# Interface chemistry of a minibinder against a DUF4351 protein

The starting design is a 78-residue helical minibinder that lays its first and third helices against the helices of a DUF4351 domain-containing protein from Oscillatoriales.

Target sequence, possibly a single domain of the protein: MELSPLYLERLENATQQGIQQGQRLMVEGMLQAKFGEVDAELSAIIDPLLLIPPLDMSRLIYQLSREELLARVRNPN

Starting binder: SPALQRRVRQDMSDVLSKIKKLKKADAIAYLKDMIAETEDEAARETDPFDHGILVSHASNFKVLLQDVKEQPDDDDNN

Predicted starting complex, target first:
Amino acid sequence: MELSPLYLERLENATQQGIQQGQRLMVEGMLQAKFGEVDAELSAIIDPLLLIPPLDMSRLIYQLSREELLARVRNPN
Amino acid sequence: SPALQRRVRQDMSDVLSKIKKLKKADAIAYLKDMIAETEDEAARETDPFDHGILVSHASNFKVLLQDVKEQPDDDDNN
């Protein structure tokens, strides 16, 4: 075996952290594209938006106004 | 890397702005090119964190590609 179990676990953890960060960067890019600067209010809804399936989240950001997006997070079902 | 993260964020923003201006077929072709380029970059990336970012970046473009494919052509006239 060329790699230790501890090293393989570290690789997997780093890869998963990178995937999660890539998902956050997507949401930031989408919000920036639609609303310009991603201020503190928009930044606060990134993690809640990531709980939504990716295709649904993309369509939601495309369809809703800034205030509708913020309201959805503030008043979830 | 911070430089990669800034580029990926800006890529997503730029891609979204660009596909708004393209006909459906052109947007599909553009997104397919972005996916291929990103997957190639991911395959060459040796840092596992940056590799994960690039894997996710390609997957994110695939989500956009699906969304564009499901748009009717008539919406391009608005």
């Amino acid at each position: 075996m060329e790699l230790s179990p501890l090293y393989l676990e570290r690789l997997e953890n780093a890869t998963q952290q990178g995937i999660q960060q890539g998902q956050r960067l997507m949401v930031e890019g989408m919000l920036q594209a639609k609303f310009g600067e991603v201020d503190a209010e928009l930044s606060a809804i990134i993690d809640p938006l990531l709980l939504i399936p990716p295709l649904d989240m993309s369509r939601l950001i495309y369809q809703l106004s800034r205030e509708e997006l913020l309201a959805r997070v503030r008043n979830p079902n | 890397s911070p430089a990669l993260q800034r580029r990926v964020r800006q890529d997503m923003s730029d891609v979204l702005s660009k596909i708004k201006k393209l006909k459906k077929a052109d947007a599909i072709a553009y997104l397919k090119d972005m996916i291929a380029e990103t997957e190639d970059e991911a395959a060459r990336e040796t840092d596992p964190f940056d590799h994960g970012i690039l894997v996710s970046h390609a997957s994110n473009f695939k989500v956009l590609l699906q969304d564009v494919k499901e748009q009717p052509d008539d919406d391009d006239n608005n």

The binder's first helix follows the target from Q21 to A33, with binder V8, M12 and L16 supplying nonpolar contacts and binder R9 pairing with target E28. The third helix crosses target G18 and G22, where the absence of side chains allows a close approach, and ends with binder D67 and E70 forming salt bridges to target R59.

All structures and effects on binding described here are computed predictions, not measurements. Each design applies swaps to the incumbent, the best binder so far.

## The third helix and its surroundings

The predicted verdict on D67→H is essentially unchanged binding. Histidine still rests against target L55 but gives up the salt bridge to R59, and binder S13 loses its hydrogen bond to target Q32. The charge pair at position 67 therefore seems dispensable. The starting design remains the incumbent.

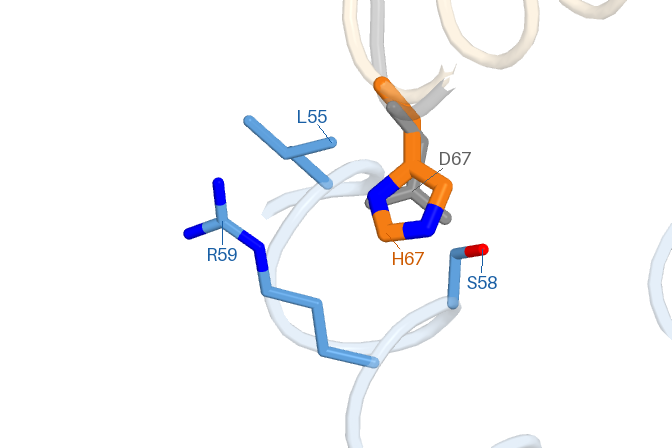
D67→H beside target L55, S58 and R59, with the old side chain gray, the new one orange and target residues blue. Only one of the repeated predictions is pictured each time, with dashes for its possible hydrogen bonds; the text goes by what most predictions agree on, which may be fewer bonds.

Bearing F49→W + I53→V, the binder is predicted to bind far less strongly. In the incumbent, F49 lies across target Q17, G18 and Q21, while I53 meets target G18 and Q21 one turn later. The variant cannot be placed reliably, so its contacts are unknown. The larger tryptophan ring may fit poorly here, although this design does not separate the swaps. The pair is dropped.

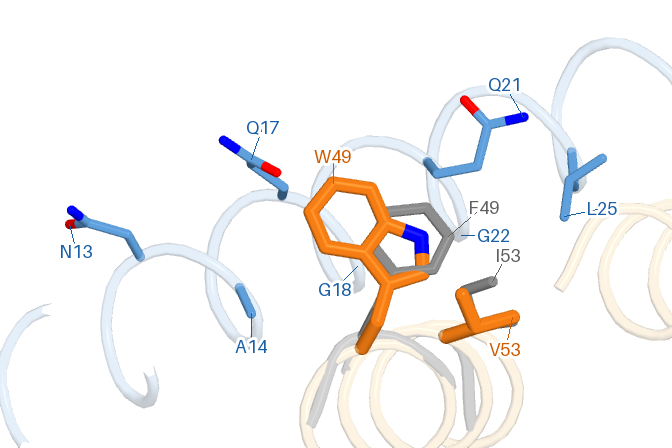
F49→W + I53→V, overlaid on the incumbent's pose near target Q17, G18 and Q21.

The binding outlook for I53→H + S56→K is likely negative, by a wide margin. Binder S56 normally nestles against target I19 and G22 and hydrogen-bonds to the target backbone at I19 and Q23. No trustworthy arrangement emerges for the variant. A long, charged lysine plausibly lacks room between such close helices, and histidine may be a poor substitute for the nonpolar I53. Neither is retained.

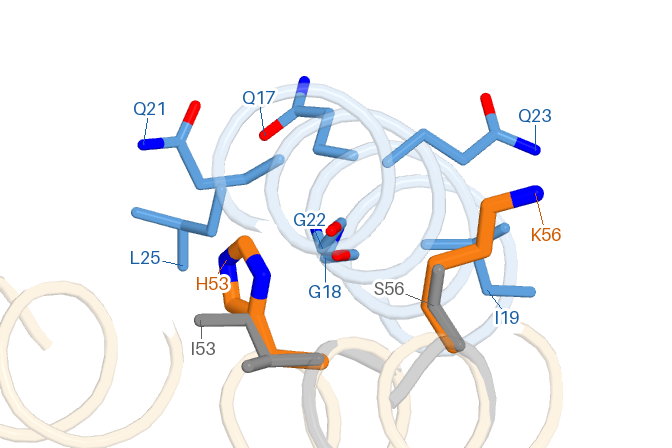
I53→H + S56→K, superimposed on the incumbent's pose near target G18, I19, G22 and Q23.

For D67→Q, the computed verdict is improved binding. Glutamine preserves the contact with target L55 and exchanges the salt bridge to target R59 for a hydrogen bond to target S58. Histidine also removes the negative charge but brings no gain, which suggests that the benefit comes from the reach and hydrogen bonding of the amide. This design becomes the incumbent.

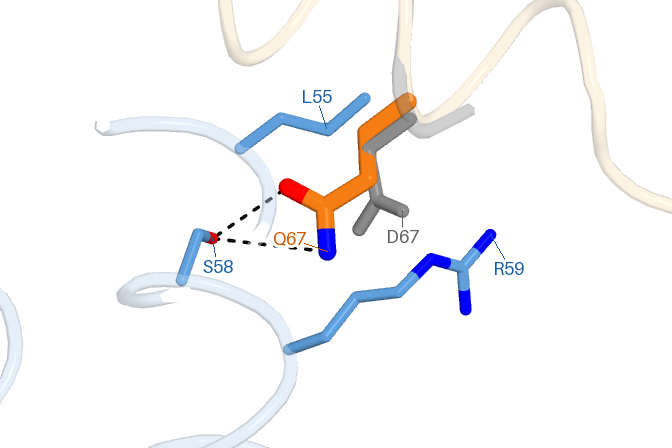
D67→Q beside target L55, S58 and R59.

With M34→K + I53→V, the binder is expected to hold the target more strongly. Position 34, on the second helix, has no persistent target contact as either residue. Valine at 53 keeps the packing and backbone hydrogen bond with target G18 but no longer reaches Q21. These contacts do not explain the gain, and neither swap can be credited alone. Both are carried forward, and the tolerance of valine here points toward tryptophan as the problem in F49→W + I53→V.

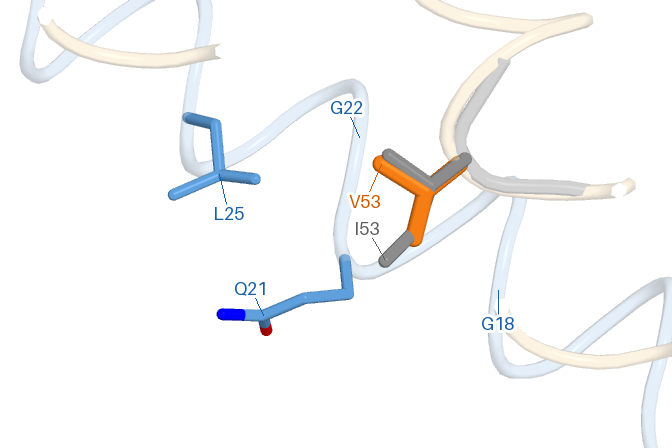
I53→V near target G18, Q21, G22 and L25.

F49→E + Q67→E has a strongly negative predicted outlook. Glutamate at 49 only grazes target A14 and G18, where the phenyl ring covers Q17, G18 and Q21. Glutamate at 67 retains the hydrogen bond to target S58 but loses the incumbent's packing against that serine. Losing the aromatic surface is a likely cause, though either new charge could contribute. The incumbent stands.

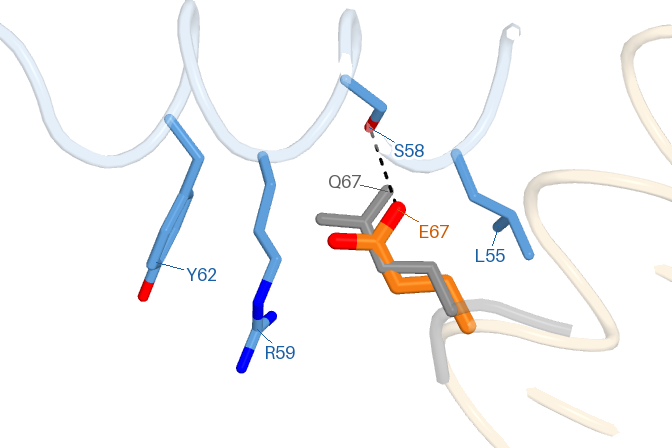
Q67→E among target L55, S58, R59 and Y62.

The modelled verdict on L16→I + S56→A is little change in binding. Isoleucine on the first helix meets target M30 and A33 just as leucine does. Alanine stays against target I19 and G22 while forfeiting the serine's hydrogen bonds, so small size may matter more at position 56 than the hydroxyl does. The swaps are not adopted.

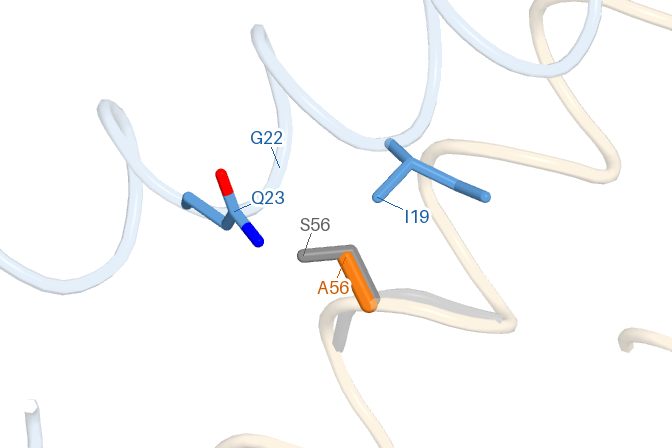
S56→A beside target I19, G22 and Q23.

Carrying V53→T + S56→L, the binder is predicted to bind much more weakly. Its placement becomes uncertain, leaving no dependable contacts to compare with those at target G18, I19 and G22. Threonine resembles valine in shape but adds polarity, and leucine is much bulkier than serine. Crowding at 56 would fit the lysine, alanine and leucine results together, although each comes with a second swap. The incumbent keeps V53 and S56.

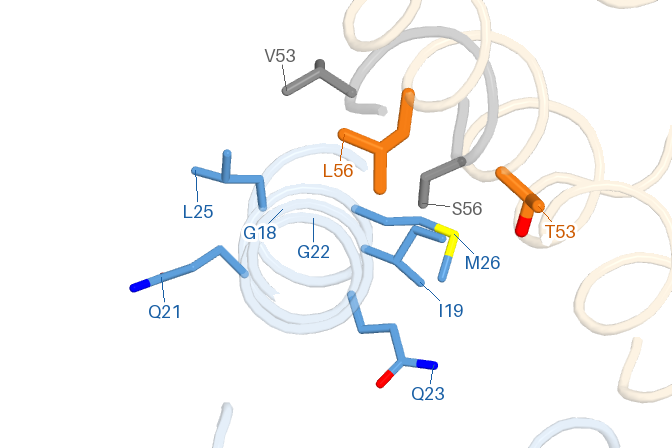
V53→T + S56→L near target G18, I19, G22 and Q23.

## The first helix and the far end of the third

The computed outlook for V8→N + E70→P is sharply negative. In the incumbent, V8 touches target L25 and E70 forms a salt bridge with target R59, but the variant yields no reliable complex. Asparagine puts a polar amide at a nonpolar contact, while proline removes the charge and may disturb the end of the third helix. Either could be responsible, and both are discarded.

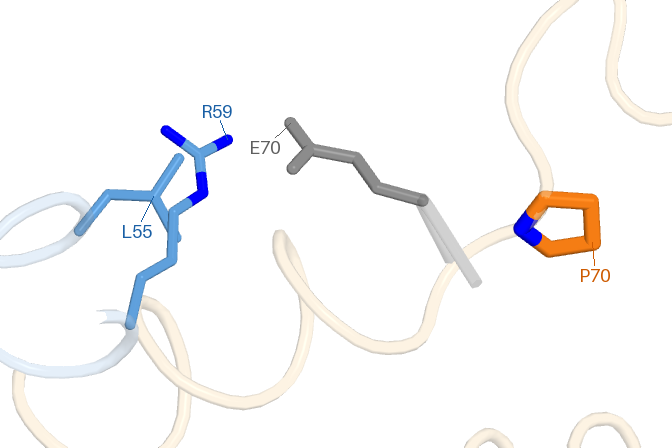
E70→P, laid onto the incumbent's pose beside target L55 and R59.

The verdict on K20→L + Q67→I is a predicted improvement in binding. Lysine at 20 merely brushes target A33, whereas leucine settles against target Y62. Isoleucine at 67 gives up the hydrogen bond to target S58 and instead lies against target L55, S58, R59 and Y62.

Neighbouring contacts also adjust. Binder M12 reaches target M30, binder L16 reaches target Y62, and binder V63 trades target P54 for M26. Both helices now appear to build a hydrophobic cluster around the tyrosine and nearby methionines, which could outweigh a lost hydrogen bond. The share owed to each swap is unresolved, and the pair enters the incumbent.

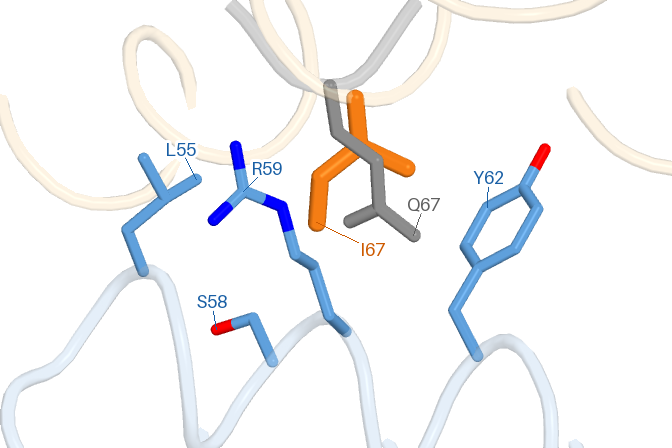
Q67→I among target L55, S58, R59 and Y62.

## The central groove and its flanks

Bearing K23→P + V53→I, the binder is expected to bind with about the same strength. Binder position 23 lies in a loop and makes no lasting target contact before or after. Restoring isoleucine at 53 recovers the contact with target Q21 without evident benefit, suggesting that either branched side chain serves. It also hints that M34→K contributes to the earlier gain. The incumbent is unchanged.

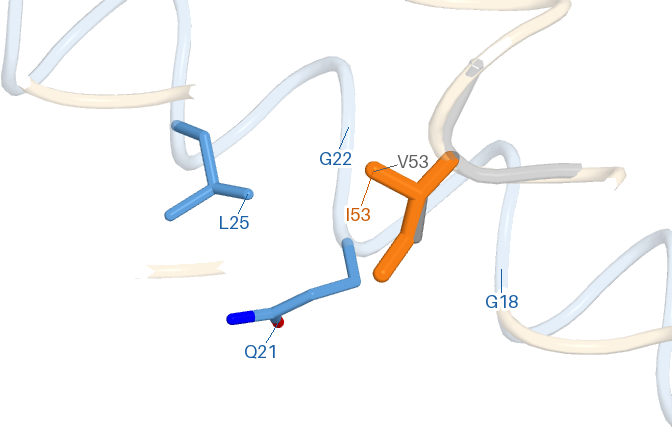
V53→I near target G18, Q21, G22 and L25.

For Q5→W + L16→M, the predicted outlook is neutral. Tryptophan, near the start of the first helix, stays on target L25 but loses the glutamine's packing and hydrogen bond with target Q21. Methionine keeps the leucine's partners, target M30, A33 and Y62. Elsewhere, binder V53 and Q71 pick up target Q21 and Y62 respectively, while binder V63 and L64 leave target M26. Gains and losses may offset each other, and neither swap is kept.

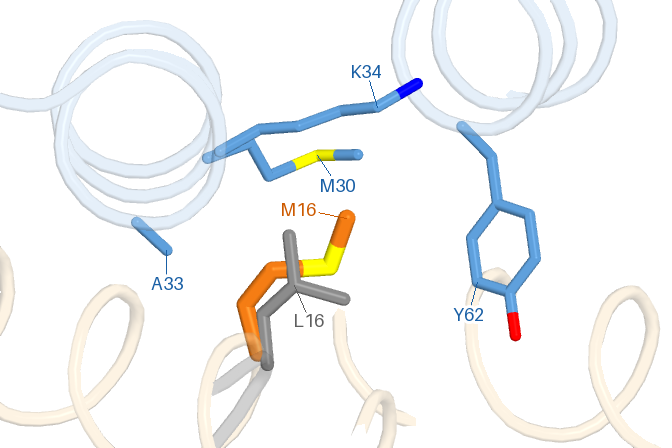
L16→M beside target M30, A33, K34 and Y62.

The computed verdict on S13→A is much the same binding. Alanine sits against target G29 and Q32 as serine does, without the hydrogen bond to Q32. This isolated swap suggests that the bond adds little, perhaps because water can satisfy the same groups in the unbound proteins. Serine stays in the incumbent.

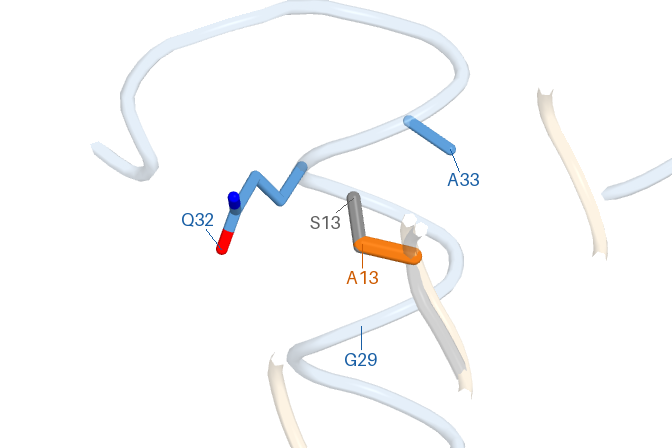
S13→A beside target G29, Q32 and A33.

## The methionine patch and the tyrosine edge

With F49→Y + N60→Q, the binder's modelled binding strength is about unchanged. Tyrosine covers target Q17, G18 and Q21 like phenylalanine, consistent with a site suited to a single aromatic ring. At 60, glutamine stays on target M26, extends to M30 and hydrogen-bonds to target S58 in place of the G22 backbone. Among other shifts, binder S56 loses its contact with target I19 and its hydrogen bond to target Q23. The longer amide seems to redistribute contacts without net gain, and the pair is set aside.

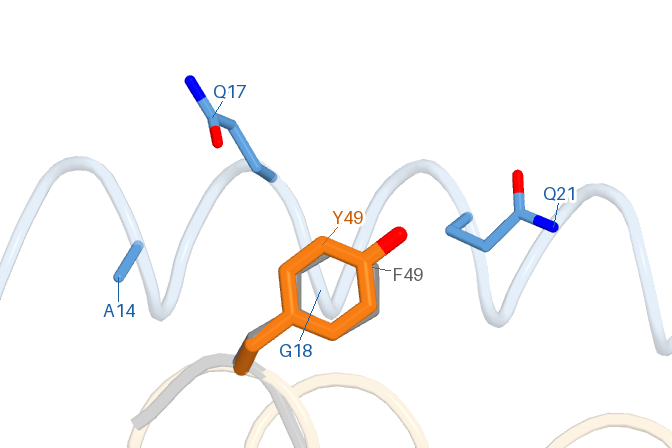
F49→Y near target A14, Q17, G18 and Q21.

The binding outlook for M12→I + I19→V, both on the binder's first helix, is likely neutral. Isoleucine at 12 keeps target M26 and G29 and exchanges M30 for L25, while valine at 19 makes only a glancing new contact with target Y62. Binder V63 and L64 lose target M26 and M30 respectively. The patch appears to accept different nonpolar shapes, and the incumbent holds.

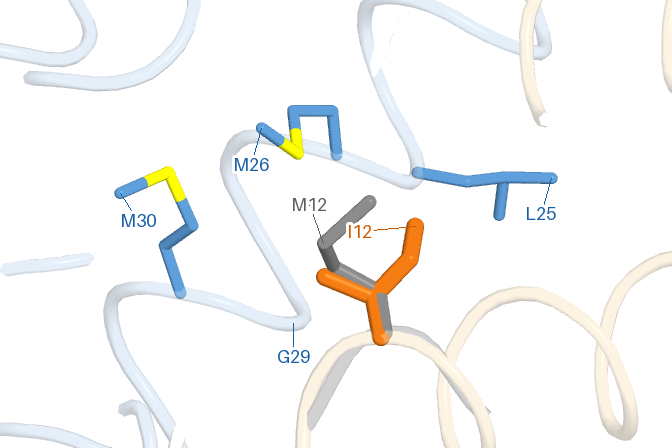
M12→I among target L25, M26, G29 and M30.

On N60→Q + Q66→N, the predicted verdict is no appreciable change in binding. Glutamine at 60 again reaches target M30 and S58 at the expense of the bond to G22, and binder S56 shifts as before. The shorter asparagine at 66 loses touch with target L55, which suggests that this contact is minor or is compensated elsewhere. Neither swap goes forward.

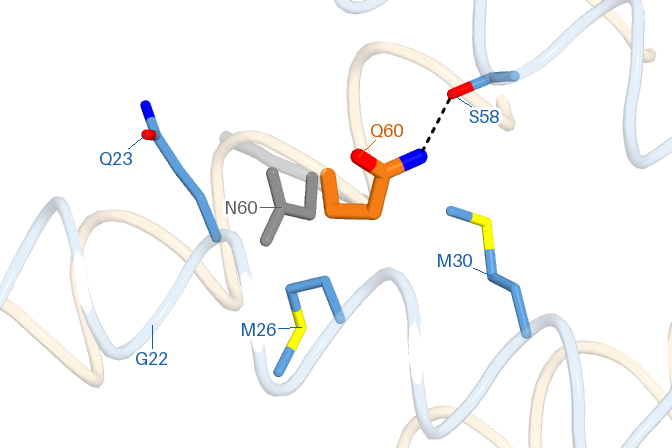
N60→Q near target G22, M26, M30 and S58.

Bearing I67→L, the binder is predicted to bind about as strongly as the incumbent. Leucine retains target S58, R59 and Y62 but loses L55, while binder V63 regains target P54. Nonpolar bulk appears to matter more here than the position of the branch. Isoleucine is retained.

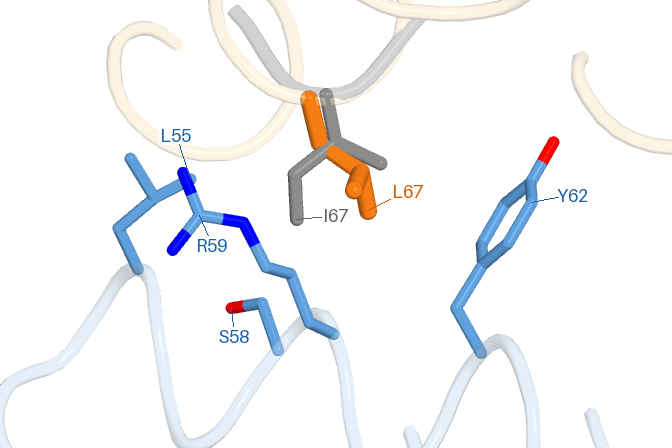
I67→L among target L55, S58, R59 and Y62.

## The interface as a whole

The best design overall carries K20→L + M34→K + I53→V + D67→I, with position 67 reached by way of glutamine. It is predicted to bind far better than the starting design, and its interface is modelled with confidence.

Final binder: SPALQRRVRQDMSDVLSKILKLKKADAIAYLKDKIAETEDEAARETDPFDHGVLVSHASNFKVLLQIVKEQPDDDDNN

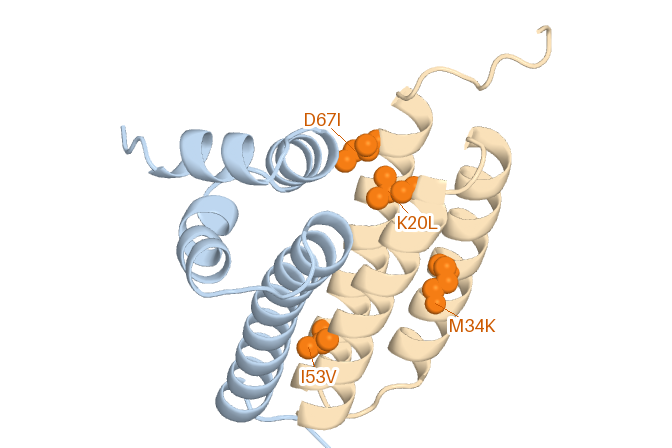
The final complex, with the target pale blue, the binder pale orange and the side chains that differ from the start as orange spheres.

Against this target, the predictions favor a nonpolar face shared between the binder's first and third helices. Binder positions 8, 12, 16, 63 and 64 cover the patch around target L25, M26 and M30, and leucine at 20 together with isoleucine or leucine at 67 extends that face to target Y62. The salt bridges from binder R9 and E70 persist, though neither is tested alone, while the hydrogen bond from binder S13 appears optional.

Along the target's glycines, the predictions favor phenylalanine or tyrosine at binder position 49, valine or isoleucine at 53, and serine or alanine at 56, with either amide tolerated at 60. They argue against tryptophan or glutamate at 49, large side chains at 56 alongside polar ones at 53, and asparagine at 8 combined with proline at 70, although each of these cautions rests on paired swaps.